# Mutating a minibinder against glutathione S-transferase

Our target was glutathione S-transferase from Pentapetalae.

Target sequence: MGKEVKVLGAWPSPFVMRPRIALHLKSIEYDFIEETMQPKSELLLKSNPVHKKIPVLLHNDKPVCESLIIVQYIDEAFSSGPSILPSDPYDRAIQRFWAAYIDDKEL

Starting binder sequence: MSEEELAKALNEAVNSNGKFFALLDLILAEFKKFPSEGGSYEDMKDFFKKMLKKVKKEKKSELLEKALEFIVEELEEMIKKEKQ

Backbone model:
Amino acid sequence: MGKEVKVLGAWPSPFVMRPRIALHLKSIEYDFIEETMQPKSELLLKSNPVHKKIPVLLHNDKPVCESLIIVQYIDEAFSSGPSILPSDPYDRAIQRFWAAYIDDKEL
Amino acid sequence: MSEEELAKALNEAVNSNGKFFALLDLILAEFKKFPSEGGSYEDMKDFFKKMLKKVKKEKKSELLEKALEFIVEELEEMIKKEKQ
């Protein structure tokens, strides 16, 4: 029986760091499940069958995929902690744009 | 990117009203380059410690302080693992 929150990832992965920082900012304890990717684990393939990639957040065994989506999920699901994204829709859109840009161009 | 160029970019992100994700983007870019450019975890830790000290003194973002603290702690763990 594990913690409420688990992260499937690898160290050091820039995409995996994003949700780990988010969980830290929310003071959420989690289990980190290290994935070798060669071969991809059965847990990973079950949890992200479409892209078969890390990171994956498991929240009460429910998977959330894609690092930016995971951060937004953490921000919403653990709302009692500090807000990560701004509440203003335009400001949110701009921050999401730059995060997507970095994913595409720098990572 | 040289250590001096990265330090300037992080200072500009902190001082130019950069959002939390802008700092995350710089951090992700640094982690991406780390294995390919031969930089040590110790060098990177020292750099982020200097930035953490500046951010704490300026008190501009509590979230940025916490994110930088986490990064420094993770780099300390990586340094510890390298010595094992």

Every interface here was modelled, and every effect on binding was predicted from those models rather than measured.

## Trial 1: F21S, F31V and A67E

We begin with F21S, F31V and A67E, which together were predicted to be harmful. The binder's Phe21 had rested against target Val71, Leu85, Gln95 and Ala99. Serine made hydrogen bonds but no longer reached Val71 or Ala99. Binder Val31 lost target Trp11, binder Glu67 hydrogen-bonded to target His24, and the whole binder shifted. The new polar contacts probably could not repay the loss of both aromatic rings.

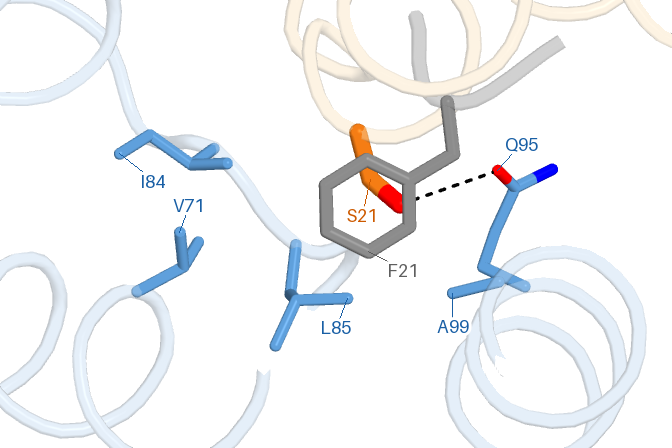
F21S beside target Val71, Leu85, Gln95 and Ala99, with the old side chain gray, the new one orange and target residues blue. Only one of the repeated predictions is pictured each time, with dashes for its possible hydrogen bonds; the description keeps to bonds found in a majority of the models.

## Trial 2: F21T, L63V and M78V

Back on the starting sequence, F21T, L63V and M78V lowered predicted affinity. Both valines kept their predecessors' partners, but binder Thr21 reached only target Gln95, and binder Glu74 lost its hydrogen bond to target Trp11. The missing hydrophobic contact at position 21 was again a plausible cause, though not an isolated one.

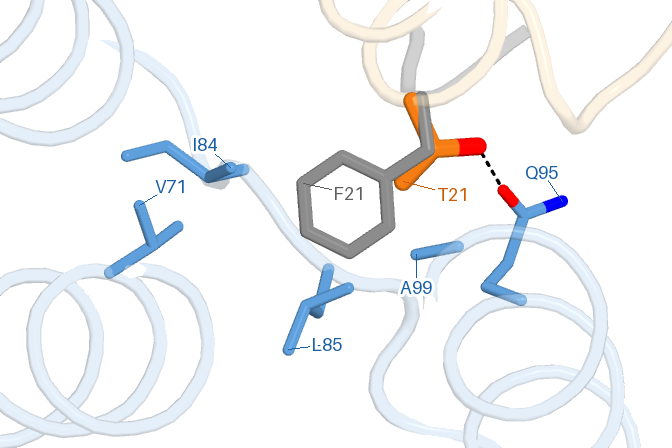
F21T with target Val71, Ile84, Leu85, Gln95 and Ala99.

## Trial 3: A67L and M78S

A67L with M78S was expected to hurt badly. In the binder's fourth helix, Ala67 had only grazed target Ile21 and Leu25, while Met78 lay against target Trp11. The mutant could not be placed reliably, so crowding by leucine and lost packing at serine remained guesses.

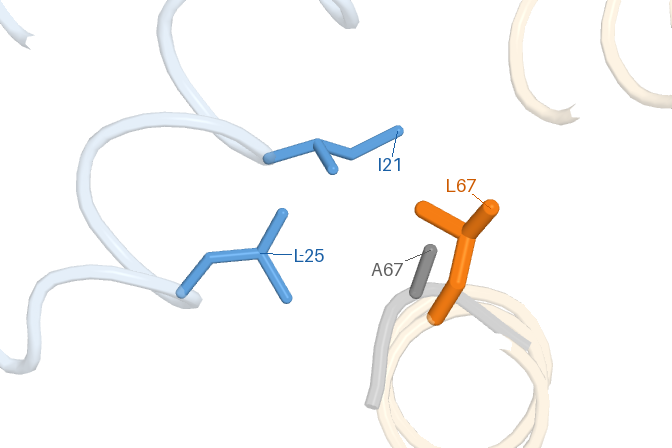
A67L near target Ile21 and Leu25.

## Trial 4: F20M and M78K

With F20M and M78K, predicted affinity rose, and this became the parent sequence for the next trial. Binder position 20 gave up its packing against target Leu25 and Ile84, but its backbone and that of binder Phe21 hydrogen-bonded to Ile84. Binder Lys78 stayed against target Trp11, as lysine's long hydrocarbon stem allows. Either mutation could have supplied the gain.

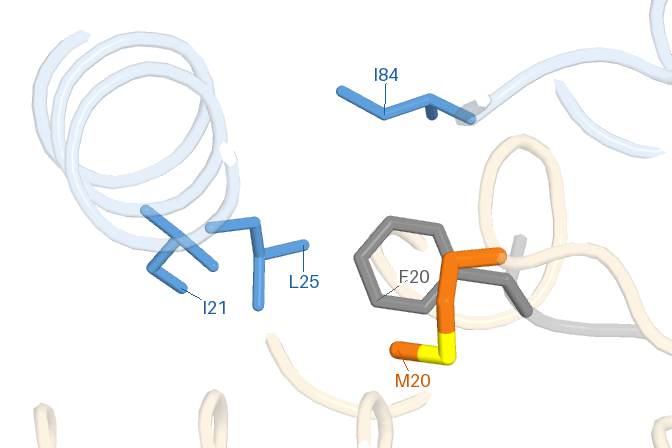
F20M alongside target Ile21, Leu25 and Ile84.

## Trial 5: F21L, A22R and P35Y

Next came F21L, A22R and P35Y, which were predicted to be helpful and joined the parent sequence. All lay in the binder's second helix. Leu21, unlike serine or threonine, preserved much of the hydrophobic contact, including target Leu68, Leu85 and Ala99, while Arg22 hardly met the target. Where Pro35 had lacked a lasting partner, Tyr35 lay against target Pro12 and Pro14 and hydrogen-bonded to the backbone of target Trp11. Aromatic rings pair well with proline, so this added surface may have contributed.

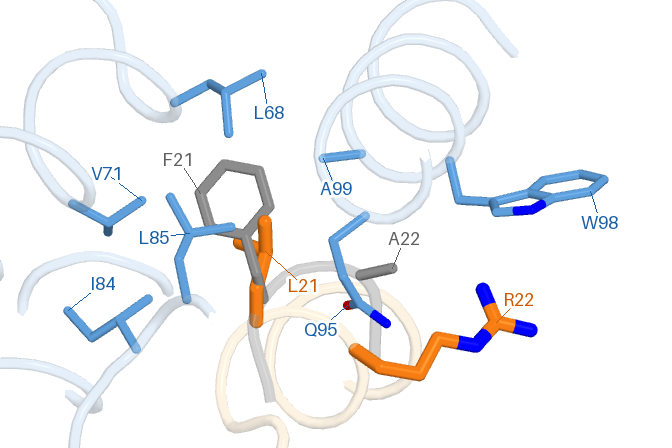
F21L and A22R among target Leu68, Leu85, Gln95, Trp98 and Ala99.

## Trial 6: S36T, L63K and K78L

Predicted affinity fell sharply with S36T, L63K and K78L. Binder Thr36 still met target Leu107, but binder Lys63 lost target Leu25. Binder Leu78 reached target Pro12 while giving up a salt bridge to target Glu34, and binder Tyr35 lost its hydrogen bond. Both hydrophobic and polar losses could have mattered.

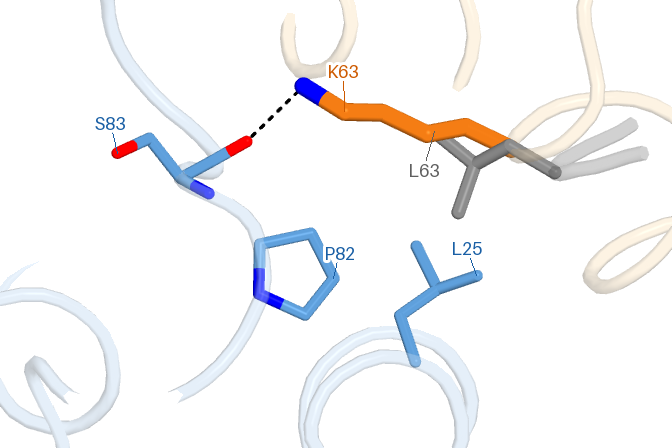
L63K with target Leu25, Pro82 and Ser83.

## Trial 7: K66R

K66R alone was predicted to be harmless, but brought no clear gain and was not kept. Like lysine, the binder's arginine touched target Leu25 and hydrogen-bonded to target Ser27. It also bonded to the backbones of target His24 and Leu25. Notice that extra hydrogen bonds did not automatically help, perhaps because they merely replaced bonds to water.

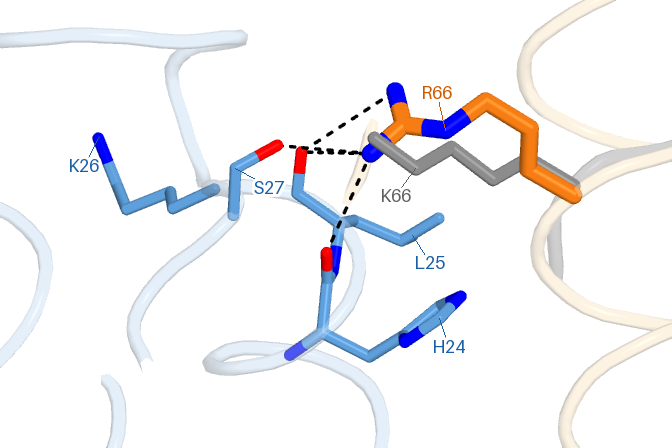
K66R beside target His24, Leu25, Lys26 and Ser27.

## Trial 8: Y35G and L75F

The pair Y35G and L75F was expected to hurt. Glycine erased the binder's contacts from position 35 to target Trp11, Pro12 and Pro14, while binder Phe75 simply touched Trp11 as leucine had. That suggested the tyrosine was useful, although glycine's flexibility or phenylalanine's bulk might also have cost something.

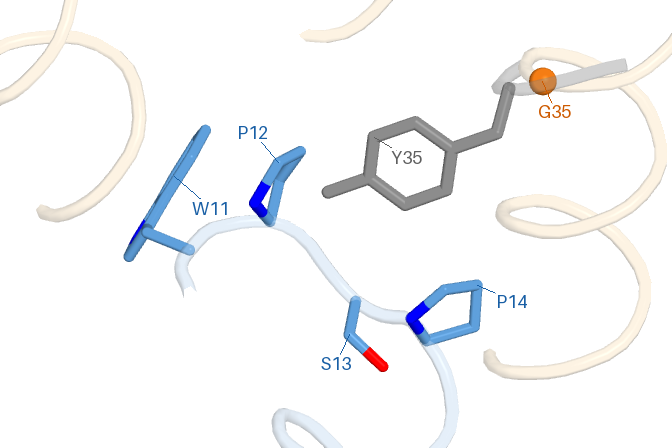
Y35G next to target Trp11, Pro12, Ser13 and Pro14.

## Trial 9: M20F

The reversion M20F raised predicted affinity and entered the parent sequence. Binder Met20 had touched target Leu25, Pro82, Ser83 and Ile84. Phenylalanine kept just Leu25 and Ile84, and the backbone hydrogen bonds to Ile84 disappeared. The binder shifted, bringing its Leu28 against target Met17 and Arg18, so the rigid ring may have seated the helix better. Methionine's arrival in a successful pair had been no proof of its own merit.

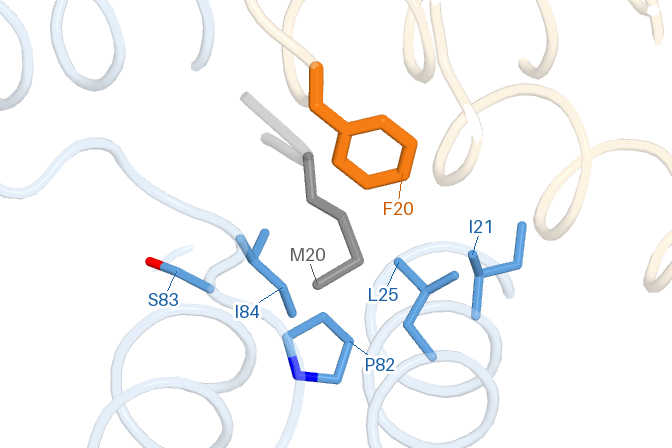
M20F with target Ile21, Leu25, Pro82, Ser83 and Ile84.

## Trial 10: K19A and F47Y

K19A and F47Y left predicted affinity about level, and the parent sequence stood. Binder position 19, in a loop, only brushed target Gln95 with either side chain. Position 47, in the third helix, had no persistent target contact before or after.

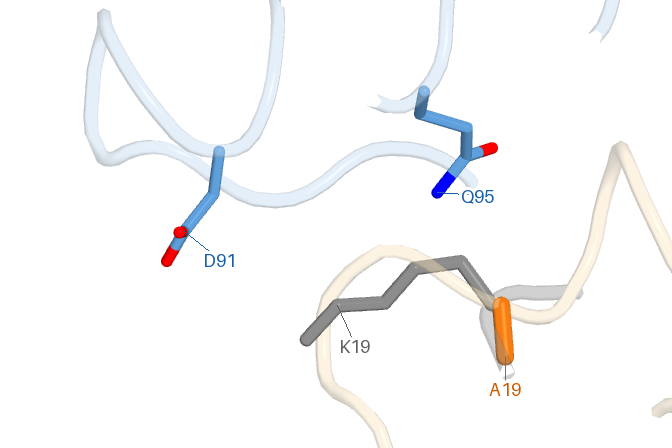
K19A near target Asp91 and Gln95.

## Trial 11: L24V, Y35W and K66W

Together, L24V, Y35W and K66W were predicted to be very harmful. Binder Val24 still touched target Ile21, binder Trp35 kept target Pro12 but lost Trp11, and binder Trp66 added target His24. These modest changes did not explain so large a drop, though valine's poor fit to helices may have played a part.

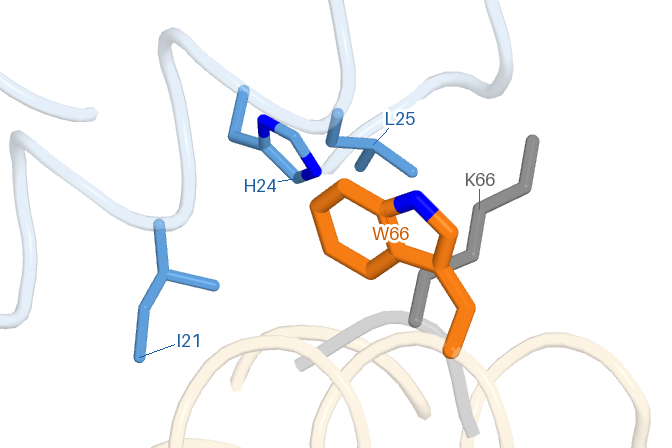
K66W beside target Ile21, His24 and Leu25.

## Trial 12: L21F, L24R and L63F

With L21F, L24R and L63F, predicted affinity fell steeply. The binder's leucines had all met hydrophobic target residues, and the mutant gave no trustworthy arrangement to inspect. Phenylalanine had been accommodated at position 21 before, so the likelier suspects were Arg24, a charge facing target Ile21, and the added bulk at binder position 63.

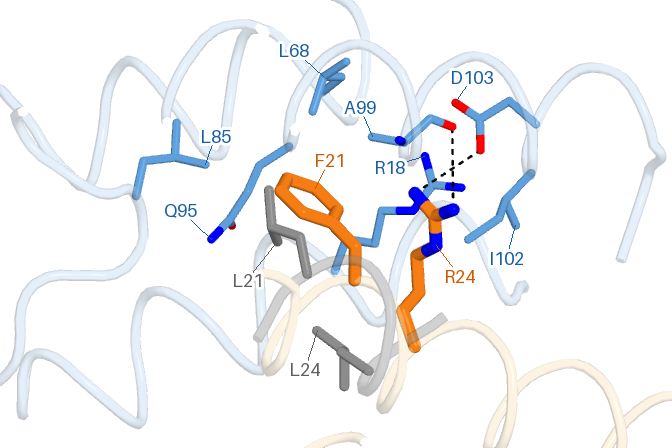
L21F and L24R with target Arg18, Leu68, Leu85, Ala99 and Asp103.

## Trial 13: E12K, F34L and S61M

E12K, F34L and S61M were expected to help, and all were carried forward. None of these binder positions held a stable target contact before or after. Elsewhere, binder Leu21 traded target Ile84 for Arg18 and Ala99. An indirect effect through the binder's fold or charge was possible, but the contacts gave no clear explanation.

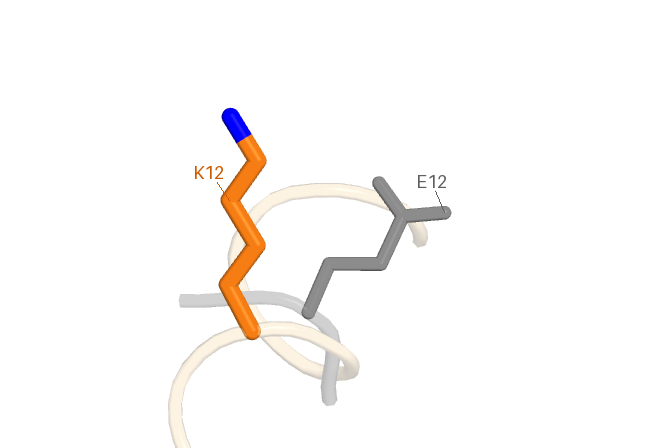
E12K, with no target residue close enough to be drawn.

## Trial 14: L63V and L75E

L63V plus L75E was predicted to be strongly harmful. Binder Leu63 had sat against target Leu25 and Pro82, while binder Leu75 skimmed target Trp11. No dependable complex emerged for the mutant. Since Val63 had preserved its contacts in trial 2, the new charge at position 75 may have been disruptive, though valine was not cleared.

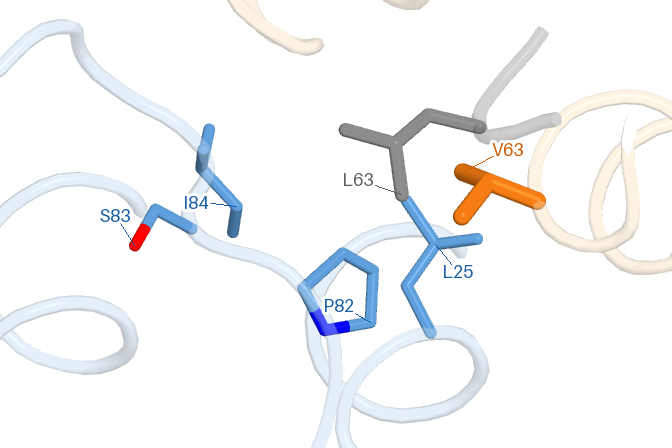
L63V among target Leu25, Pro82, Ser83 and Ile84.

## Trial 15: I27L

I27L was predicted to be harmless, leaving things essentially level, and was not adopted. In this parent sequence, neither side chain at binder position 27 consistently reached the target, and the swap preserved size and hydrophobicity.

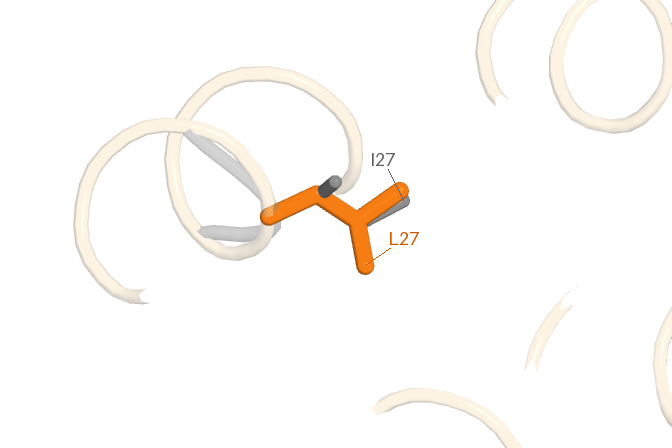
I27L, with no target residue within drawing distance.

## Trial 16: F20I, K66E and L75V

A large fall in predicted affinity followed F20I, K66E and L75V. Binder Ile20 held target Ile84 but lost Leu25. Binder Glu66 touched target His24 and Leu25 with its charge reversed, and binder Val75 met target Trp11. Binder Leu21 and Arg22 also lost target Arg18 and Trp98, respectively. Removing the ring may have unsettled the second helix, but the other mutations could have shared the blame.

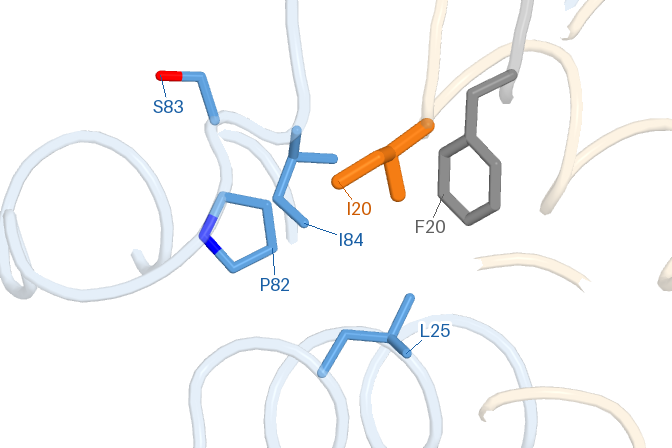
F20I with target Leu25, Pro82, Ser83 and Ile84.

## Trial 17: F20L, L24M and F31I

F20L, L24M and F31I were expected to hurt severely. The binder's Leu20 and Met24 actually spread over more of the target than their predecessors. Its Ile31, however, lost the hold that Phe31 had on target Trp11, Pro12 and Met17. Broader contact at one end of the helix apparently did not make up for a missing ring farther along.

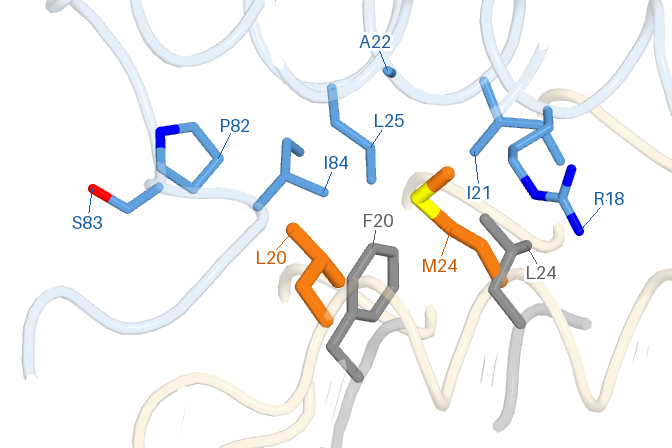
F20L and L24M amid target Arg18, Ile21, Ala22, Leu25, Pro82 and Ile84.

## Trial 18: L24Y

On its own, L24Y was predicted to be very harmful. The binder's tyrosine kept target Ile21 and added packing and a hydrogen bond to the backbone at target Arg18. Meanwhile, binder Leu21 lost Arg18 and binder Leu63 lost target Leu25. The larger, more polar side chain probably made room for itself at its neighbors' expense.

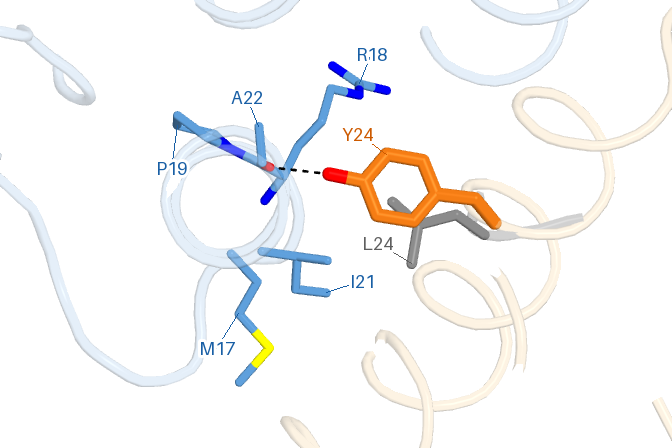
L24Y beside target Met17, Arg18, Ile21 and Ala22.

## Trial 19: L63K

Predicted affinity fell a long way with L63K alone. Binder Lys63 retained target Pro82 and hydrogen-bonded to the backbone of target Ser83, but lost target Leu25, just as in trial 6. Contacts with target Gln95, Trp98 and Ala99 also slipped. A charged tip seemed a poor replacement for leucine on this hydrophobic patch.

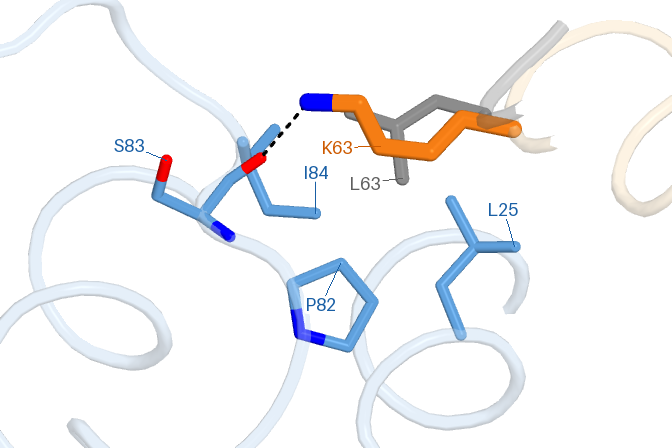
L63K near target Leu25, Pro82, Ser83 and Ile84.

## F21L, A22R, P35Y, M78K, E12K, F34L and S61M together

The best design came from trial 13. It carried these seven mutations, with a confidently modelled interface and a predicted affinity far above that of the start.

Final binder sequence: MSEEELAKALNKAVNSNGKFLRLLDLILAEFKKLYSEGGSYEDMKDFFKKMLKKVKKEKKMELLEKALEFIVEELEEKIKKEKQ

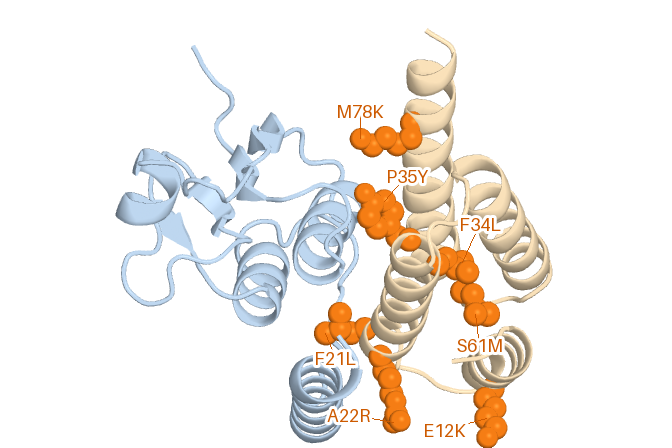
The final complex, with the target pale blue, the binder pale orange and side chains that differ from the start as orange spheres.

So what did this target want? The predictions favored a hydrophobic face built from the binder's second and fourth helices. Binder Phe20 and Leu63 covered target Leu25, binder Leu24, Phe70 and Ile71 surrounded target Ile21, and binder Leu28 met target Pro14, Met17 and Arg18. Single mutations supported phenylalanine at 20 and leucine at 24 and 63. Grouped mutations suggested, less firmly, a hydrophobic residue such as leucine at 21, with Phe31 and Tyr35 facing the target's Trp11 and Pro12.

Around that face, binder Asp25 and Glu74 formed salt bridges with target Arg18 and Arg20, respectively, although they, like positions 28, 70 and 71, were never varied. Lysine and arginine served about equally at binder position 66.

The predictions argued against tyrosine at binder position 24 and lysine at 63 and, more tentatively, against small polar residues at 21, a charge at 24 or 75, and removing the rings at 31 and 35. Above all, they favored keeping well-fitted hydrophobic contacts over trading them for new hydrogen bonds.